# Shaping a minibinder for a Death-on-curing protein

The target is a bacterial Death-on-curing family protein.

Target sequence: MMPLQSYGGEDLYPTIIDKAARLAFGLINNHPFIDGNKRIGTHAMLVFLALNDVELSYGDDELIDVIMSVAAGETNEKALRAWISSH

Starting binder: MSRRDRFAPNSPAARRARRLIDRLVEAVEGAEPKDPAAARAIVRRVLELLIDFLRRVVPPDSPLLRAVLDLIDRLR

Folding the sequences together gives this model.
């Protein structure tokens, strides 16, 4: 079922955030590399957000910490989405 | 409010996207794959999504699109 089409920026923002979180979570959990999965997933997510006009405010260490929590199974996809939304 | 104006060459948005793409390239190239073919396939799927979106928001000759196309070509 496709979501309702609406414009105003705010309606598209939650969909973009959900896709970004899913993209990062998928890359981290597929684990195709011995090392670097977190960095690849992180930067793919950030590129996606930037292309969709979503600019986040975070420090490099802050972002790395949340991604490490996802990789450790301590942060699920919903929690990652919440982190993106609050920044 | 034009998408093309936002991502015009040397615009702030284009420069930020370029830096992020460069970091993605560095991350992929610096990683040691468990199975190179499997790793390339997964990353290729992500890059195809980004390319599809780029084609909708930047001109066909945009350096942003070229950078991602160059990366996916190197992942063959």
């Amino acid at each position: 079922m496709m979501p309702l089409q609406s414009y105003g920026g705010e309606d598209l923002y939650p969909t973009i955030i959900d896709k970004a979180a899913r993209l990062a979570f998928g890359l981290i959990n597929n684990h195709p590399f011995i090392d670097g999965n977190k960095r690849i997933g992180t930067h793919a997510m950030l590129v996606f957000l930037a292309l969709n006009d979503v600019e986040l405010s975070y420090g490099d260490d802050e972002l790395i910490d949340v991604i490490m929590s996802v990789a450790a199974g301590e942060t699920n996809e919903k929690a990652l989405r919440a982190w993106i939304s609050s920044h | 409010m034009s998408r093309r104006d936002r991502f015009a060459p040397n615009s702030p948005a284009a420069r930020r996207a370029r830096r992020l793409i460069d970091r993605l390239v560095e991350a992929v190239e610096g990683a040691e794959p468990k199975d190179p073919a499997a790793a390339r396939a997964i990353v290729r799927r992500v890059l195809e999504l980004l390319i599809d979106f780029l084609r909708r928001v930047v001109p066909p000759d945009s350096p942003l699109l070229r950078a991602v196309l160059d990366l996916i070509d190197r992942l063959r």

Every structure and outcome here is a computed prediction, with no laboratory measurement behind it.

## Helix 2 and the binder's central loop

Q: Binder Leu20, in helix 2, rests against target Leu46, while the binder's Ala38 and Pro59 make no lasting contact. Do L20K, A38R and P59D make this a better binder?

A: No, a far worse one is predicted. The mutant has no reliable placement on the target, so contacts cannot show which replacement is responsible. The starting design stays.

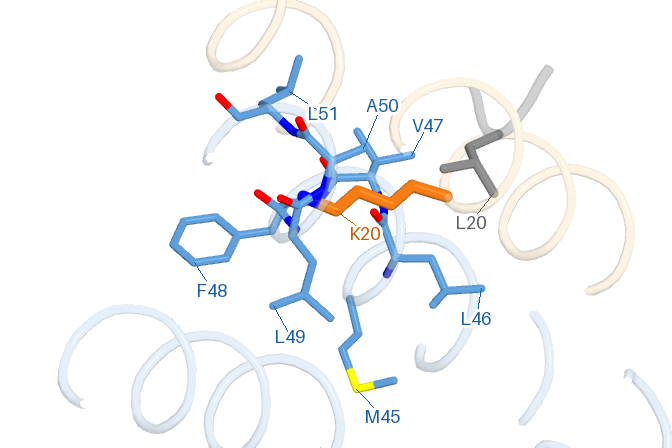
L20K overlaid on the earlier pose near target Leu46, with the old side chain gray, the new one orange and target residues blue. In every panel, a dashed line is a polar contact in that particular model; the discussion ignores those that don't recur across predictions.

Q: In the binder's loop, Glu32 and Lys34 form backbone hydrogen bonds with target Ile34 and Pro32, respectively, and Lys34 also bonds to target His31. Binder Leu65 has no steady partner. Does binding get better or worse with E32V, K34A and L65A?

A: Much worse, the prediction says. No convincing complex forms, perhaps because alanine cannot replace lysine's extensive side-chain contacts.

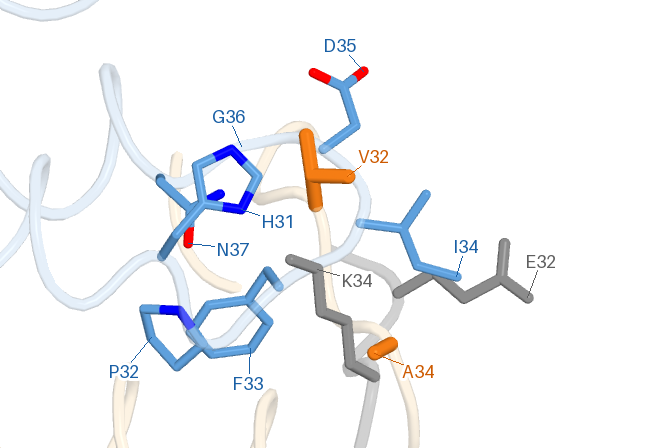
K34A and E32V on the earlier pose, beside target His31 through Ile34.

Q: Binder Ala31, in the same loop, touches target Phe33. Would ordering A31G, E32D and K34E give me a better binder?

A: No, expect a far worse one, with no settled position. Glycine may loosen the loop, and glutamate reverses the charge of its best-connected residue.

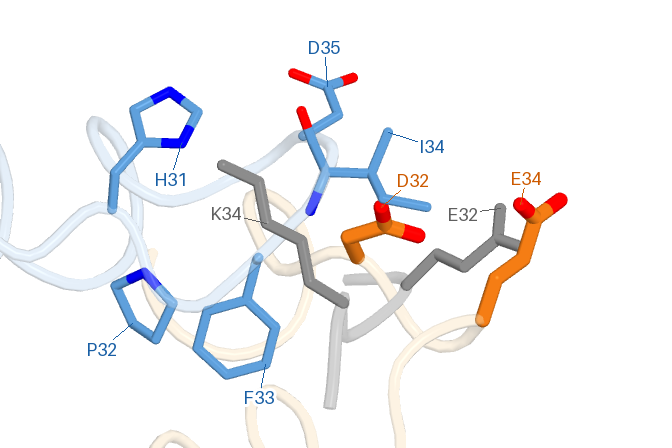
K34E and E32D on the earlier pose, near target His31 through Asp35.

## Helix 3 and the target's hydrophobic surface

Q: Binder Phe7, Arg23 and Val43 lie against target Leu51, His43 and Phe33, respectively. Do F7L, R23N and V43E improve the binder?

A: No, predicted binding is far worse, and the binder's location becomes uncertain. Burying a charge beside target Phe33 is a plausible cause, though three contacts change together.

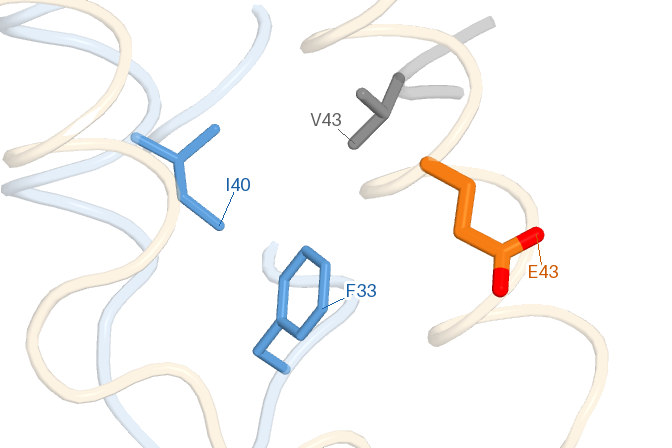
V43E on the earlier pose, with target Phe33 and Ile40.

Q: Binder Val46 meets target Leu23 and Leu27, while binder Arg16 and Asp35 only graze target Glu55 and Pro32. Is binding better or worse with R16K, D35W and V46F?

A: Far worse, as modelled, with no dependable fit. Phenylalanine may be too large for the space by the two leucines.

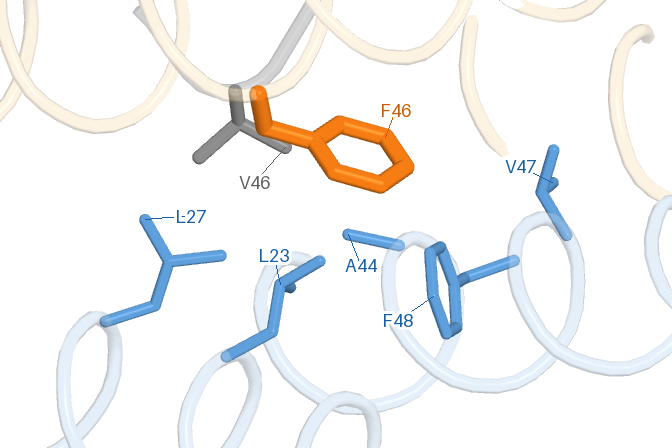
V46F on the earlier pose, facing target Leu23 and Leu27.

Q: In helix 3, binder Leu49 brushes target Leu23 and binder Phe53 leans on target Asn52. Binder Asp73 has no stable contact. Would ordering L49V, F53V and D73E get me a better binder?

A: Yes, a far better one is predicted, and it becomes the best design so far. Val49 sits against target Leu23 and Phe48, Val53 meets target Phe48 and Leu51, and Glu73 stays uninvolved. The compact valines probably nestle into this hydrophobic patch more easily, although no replacement is tested alone.

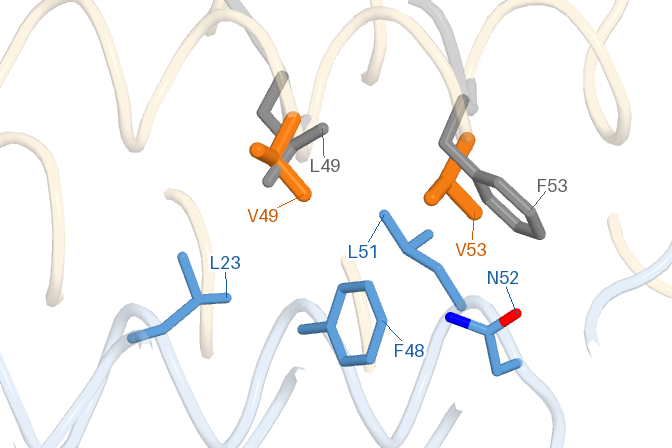
F53V and L49V among target Leu23, Phe48, Leu51 and Asn52.

Q: Binder Glu32 pairs backbones with target Ile34, binder Val43 touches target Phe33, and binder Glu26 lacks a regular partner. Do E26A, E32P and V43F make a better binder?

A: No, the prediction is far worse, without a clear bound arrangement. Proline lacks an amide hydrogen and may disrupt the backbone pairing, while phenylalanine may crowd target Phe33.

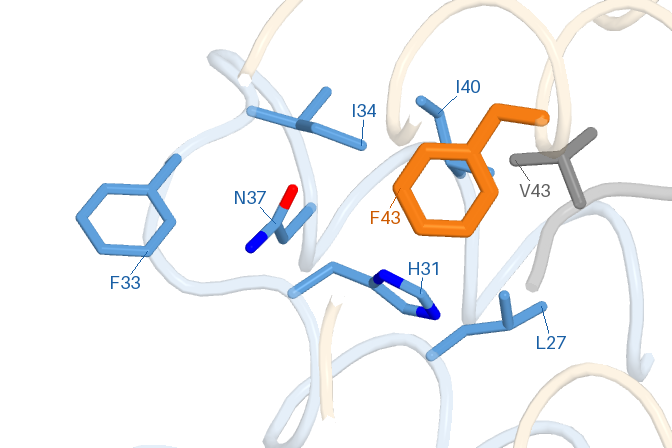
V43F near target Leu27, Phe33 and Ile40.

## Helix 2 and the polar edges

Q: Binder Leu20 still contacts target Leu46, while binder Ala38 and Ile72 hold nothing steadily. Does binding get better or worse with L20K, A38R and I72R?

A: Better, by prediction, and this mutant is now the best design so far. Lys20 lies along target Leu46 and Ala50 and forms a salt bridge with target Glu55, as binder Arg16 now does too. Arg38 hydrogen-bonds to the backbone and side chain of target Asn30, binder Leu24 picks up target Val47, and Arg72 finds no partner.

Lysine plausibly suits this edge because its hydrocarbon stem packs while its tip reaches an acid. Yet L20K and A38R fared badly alongside P59D, so either that replacement was harmful or the pair depends on the other changes now present.

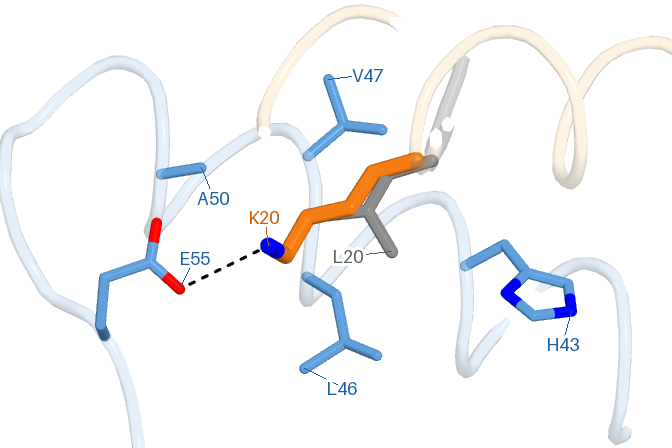
L20K with target Leu46, Ala50 and Glu55.

Q: Binder Arg6 and Arg16 form salt bridges with target Asp53 and Glu55, and binder Ala39 tucks against target Pro32 and Phe33. Would ordering R6H, R16A and A39L give me a better binder?

A: No, expect one that is much worse. No trustworthy complex emerges, possibly because two charge pairs are removed while leucine crowds a small space.

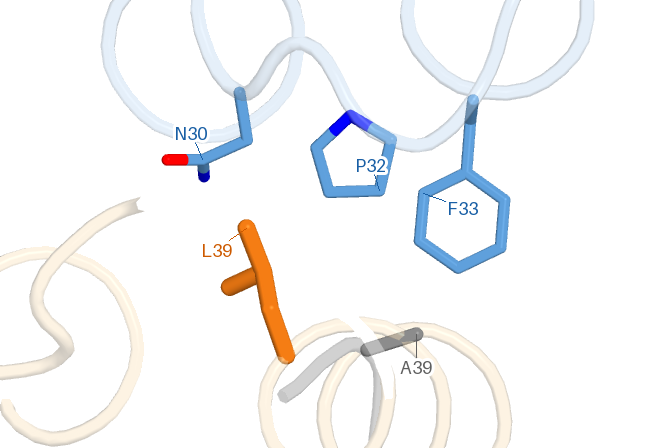
A39L beside target Asn30, Pro32 and Phe33.

Q: Binder Lys20 reaches target Leu46, Ala50 and Glu55, and binder Leu24 covers target His43, Ala44 and Val47. Do K20R and L24W, with E26D at a noncontacting position, improve the binder?

A: No, it is predicted to be about the same, and the replacements are not kept. Arg20 retains target Leu46 and Glu55. Trp24 contacts target Ile40, His43 and Ala44 and hydrogen-bonds to the Ile40 backbone, but binder Arg16 loses its salt bridge. Gains and losses may cancel.

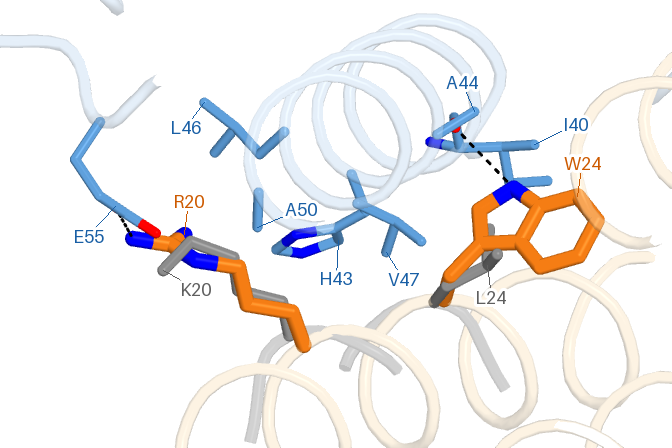
L24W and K20R with target Ile40, His43, Leu46 and Glu55.

## Along the binder's helical face

Q: Binder Ile42 rests on target Asn30 and Pro32, while binder Arg56 and Val57 skim target Gln5 and Leu51. Is binding better or worse with I42M, R56W and V57L?

A: Far worse in the prediction, which cannot place the binder reliably. The contacts offer no clear explanation.

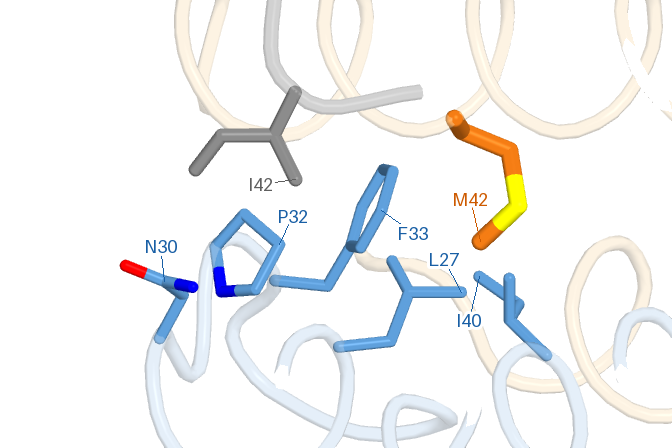
I42M on the earlier pose, near target Leu27, Asn30 and Pro32.

Q: Binder Ile21 touches target Val47, binder Ala27 fits against target Arg39 and Ile40, and binder Val49 meets target Phe48. Would ordering I21K, A27M and V49M get me something better?

A: No, a far worse binder is expected, with no well-defined docking. A charge on a hydrophobic surface and longer side chains in snug spots could each contribute.

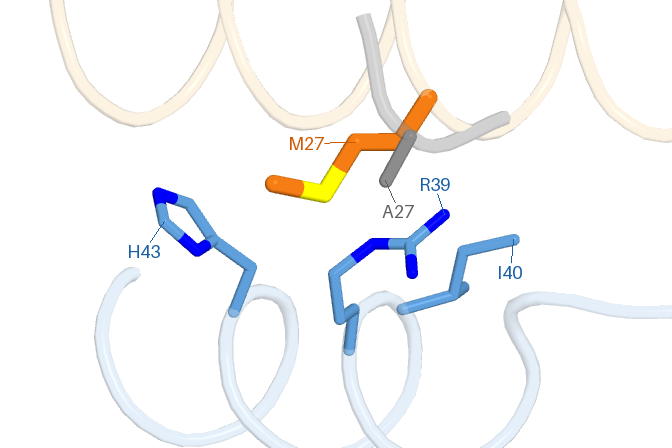
A27M beside target Arg39, Ile40 and His43.

Q: Binder Pro33 touches target Phe33, binder Ala39 meets target Pro32 and Phe33, and binder Leu50 covers target Val47 and Phe48. Do P33V, A39L and L50I make a better binder?

A: No, a far worse one, as computed. Val33 now meets target Ile34, Leu39 target Ile40, and Ile50 target Ala44 and Val47. Binder Ala31 loses target Phe33, and binder Glu32 loses its packing and backbone bond with target Ile34, suggesting that the loop is pushed out of place.

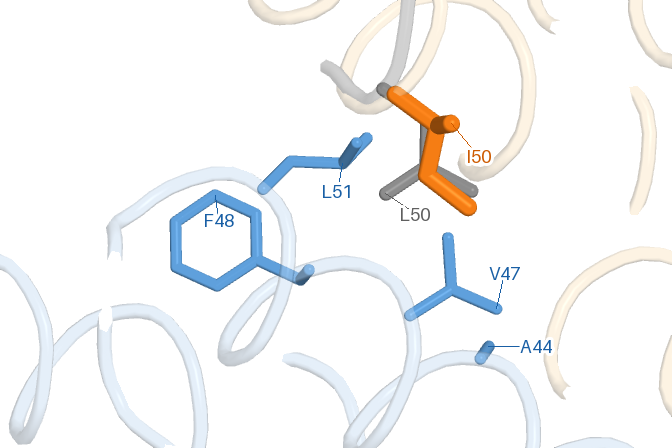
L50I among target Ala44, Val47, Phe48 and Leu51.

Q: Binder Ala39 sits on target Pro32 and Phe33, and binder Val49 and Val53 share target Phe48, with Val53 also reaching target Leu51. Does binding get better or worse with A39Q, V49L and V53Q?

A: Worse, the model suggests. Gln53 keeps target Leu51 and hydrogen-bonds to target Asn52, but Leu49 has no steady contact and Gln39 only grazes target Ile40. Binder Lys34 and Arg38 each lose a hydrogen bond. One new bond apparently cannot repay these losses.

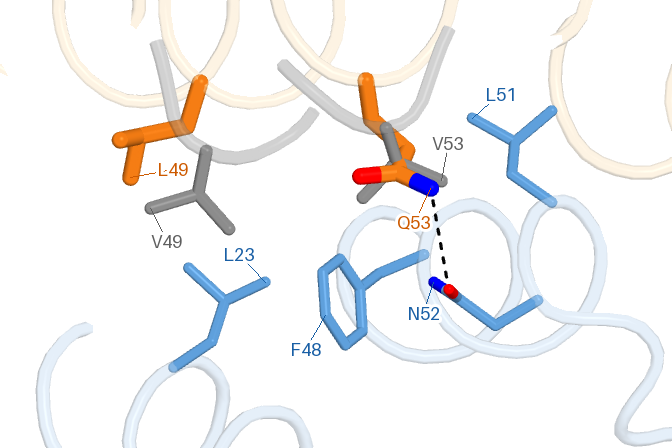
V53Q and V49L with target Phe48, Leu51 and Asn52.

## Around target Phe33 and Ile40

Q: Binder Ala27 abuts target Arg39 and Ile40, binder Ala31 touches target Phe33, and binder Lys34 spans target His31 through Ile34. Would ordering A27G, A31D and K34H improve on what I have?

A: No, predicted binding falls sharply, leaving no credible bound position. Glycine removes packing, aspartate puts a charge beside an aromatic ring, and histidine lacks lysine's reach. Any of these might matter.

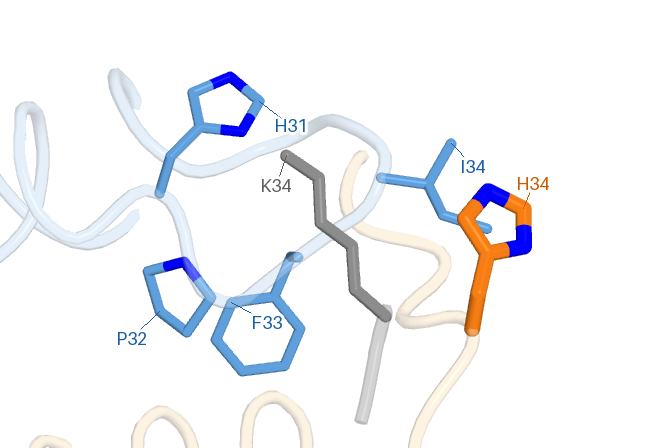
K34H on the earlier pose, against target His31 through Ile34.

Q: Binder Ala27 adjoins target Arg39 and Ile40, binder Glu32 bonds to target Ile34, and binder Glu26 is unengaged. Do E26D, A27V and E32Y make this binder better?

A: No, it is modelled as far worse, with its placement unresolved. E26D appeared earlier in a neutral mutant, so extra bulk at binder position 27 or 32 is the likelier cause.

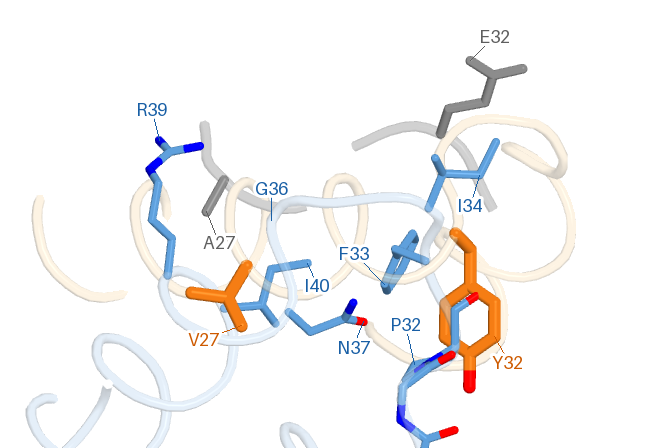
A27V and E32Y on the earlier pose, near target Ile34, Arg39 and Ile40.

Q: Binder Lys20 pairs with target Glu55, while binder Ala31 and Glu32 hold target Phe33 and Ile34. Is binding better or worse with K20L, A31S and E32V?

A: Much worse, by prediction, and no consistent complex appears. Leucine gives up a salt bridge, but earlier designs docked with Leu20, which points toward the loop replacements.

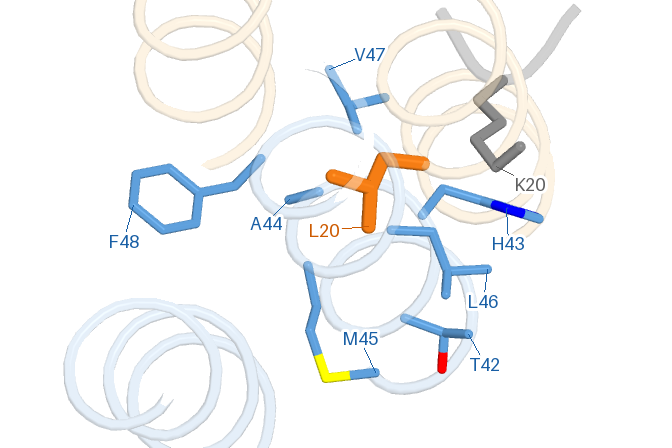
K20L on the earlier pose, near target His43, Leu46 and Val47.

## The whole interface

The best design overall carries L20K, A38R, L49V, F53V, I72R and D73E, and is predicted to bind far better than the start.

Final binder: MSRRDRFAPNSPAARRARRKIDRLVEAVEGAEPKDPARARAIVRRVLEVLIDVLRRVVPPDSPLLRAVLDLRERLR

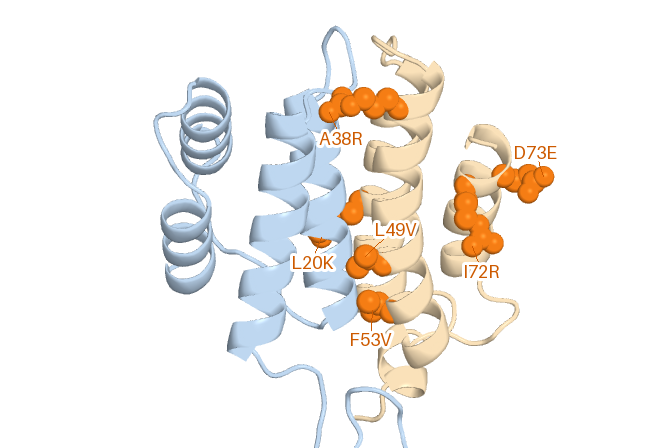
The final complex, with the target pale blue, the binder pale orange and side chains that differ from the start as orange spheres.

Because replacements come in groups, preferences at single positions are inferences. The predictions favor compact hydrophobic side chains on binder helix 3: Val43, Val46, Val49, Leu50 and Val53 cover target Phe33, Leu23, Leu27, Val47, Phe48 and Leu51. Binder Ile21 and Leu24 extend that surface, and position 24 appears to tolerate tryptophan.

At the edges, they favor long, positive side chains: binder Arg6 for target Asp53, binder Arg16 and Lys20 (or arginine) for target Glu55, and binder Arg38 for target Asn30.

They also favor preserving the binder's loop from Ala31 to Lys34, with its backbone bonds to target Pro32 and Ile34, and keeping alanine at binder positions 27 and 39. The changes to avoid are those that disturb this loop, add bulk at snug contacts, or put charge at binder positions 21 and 43.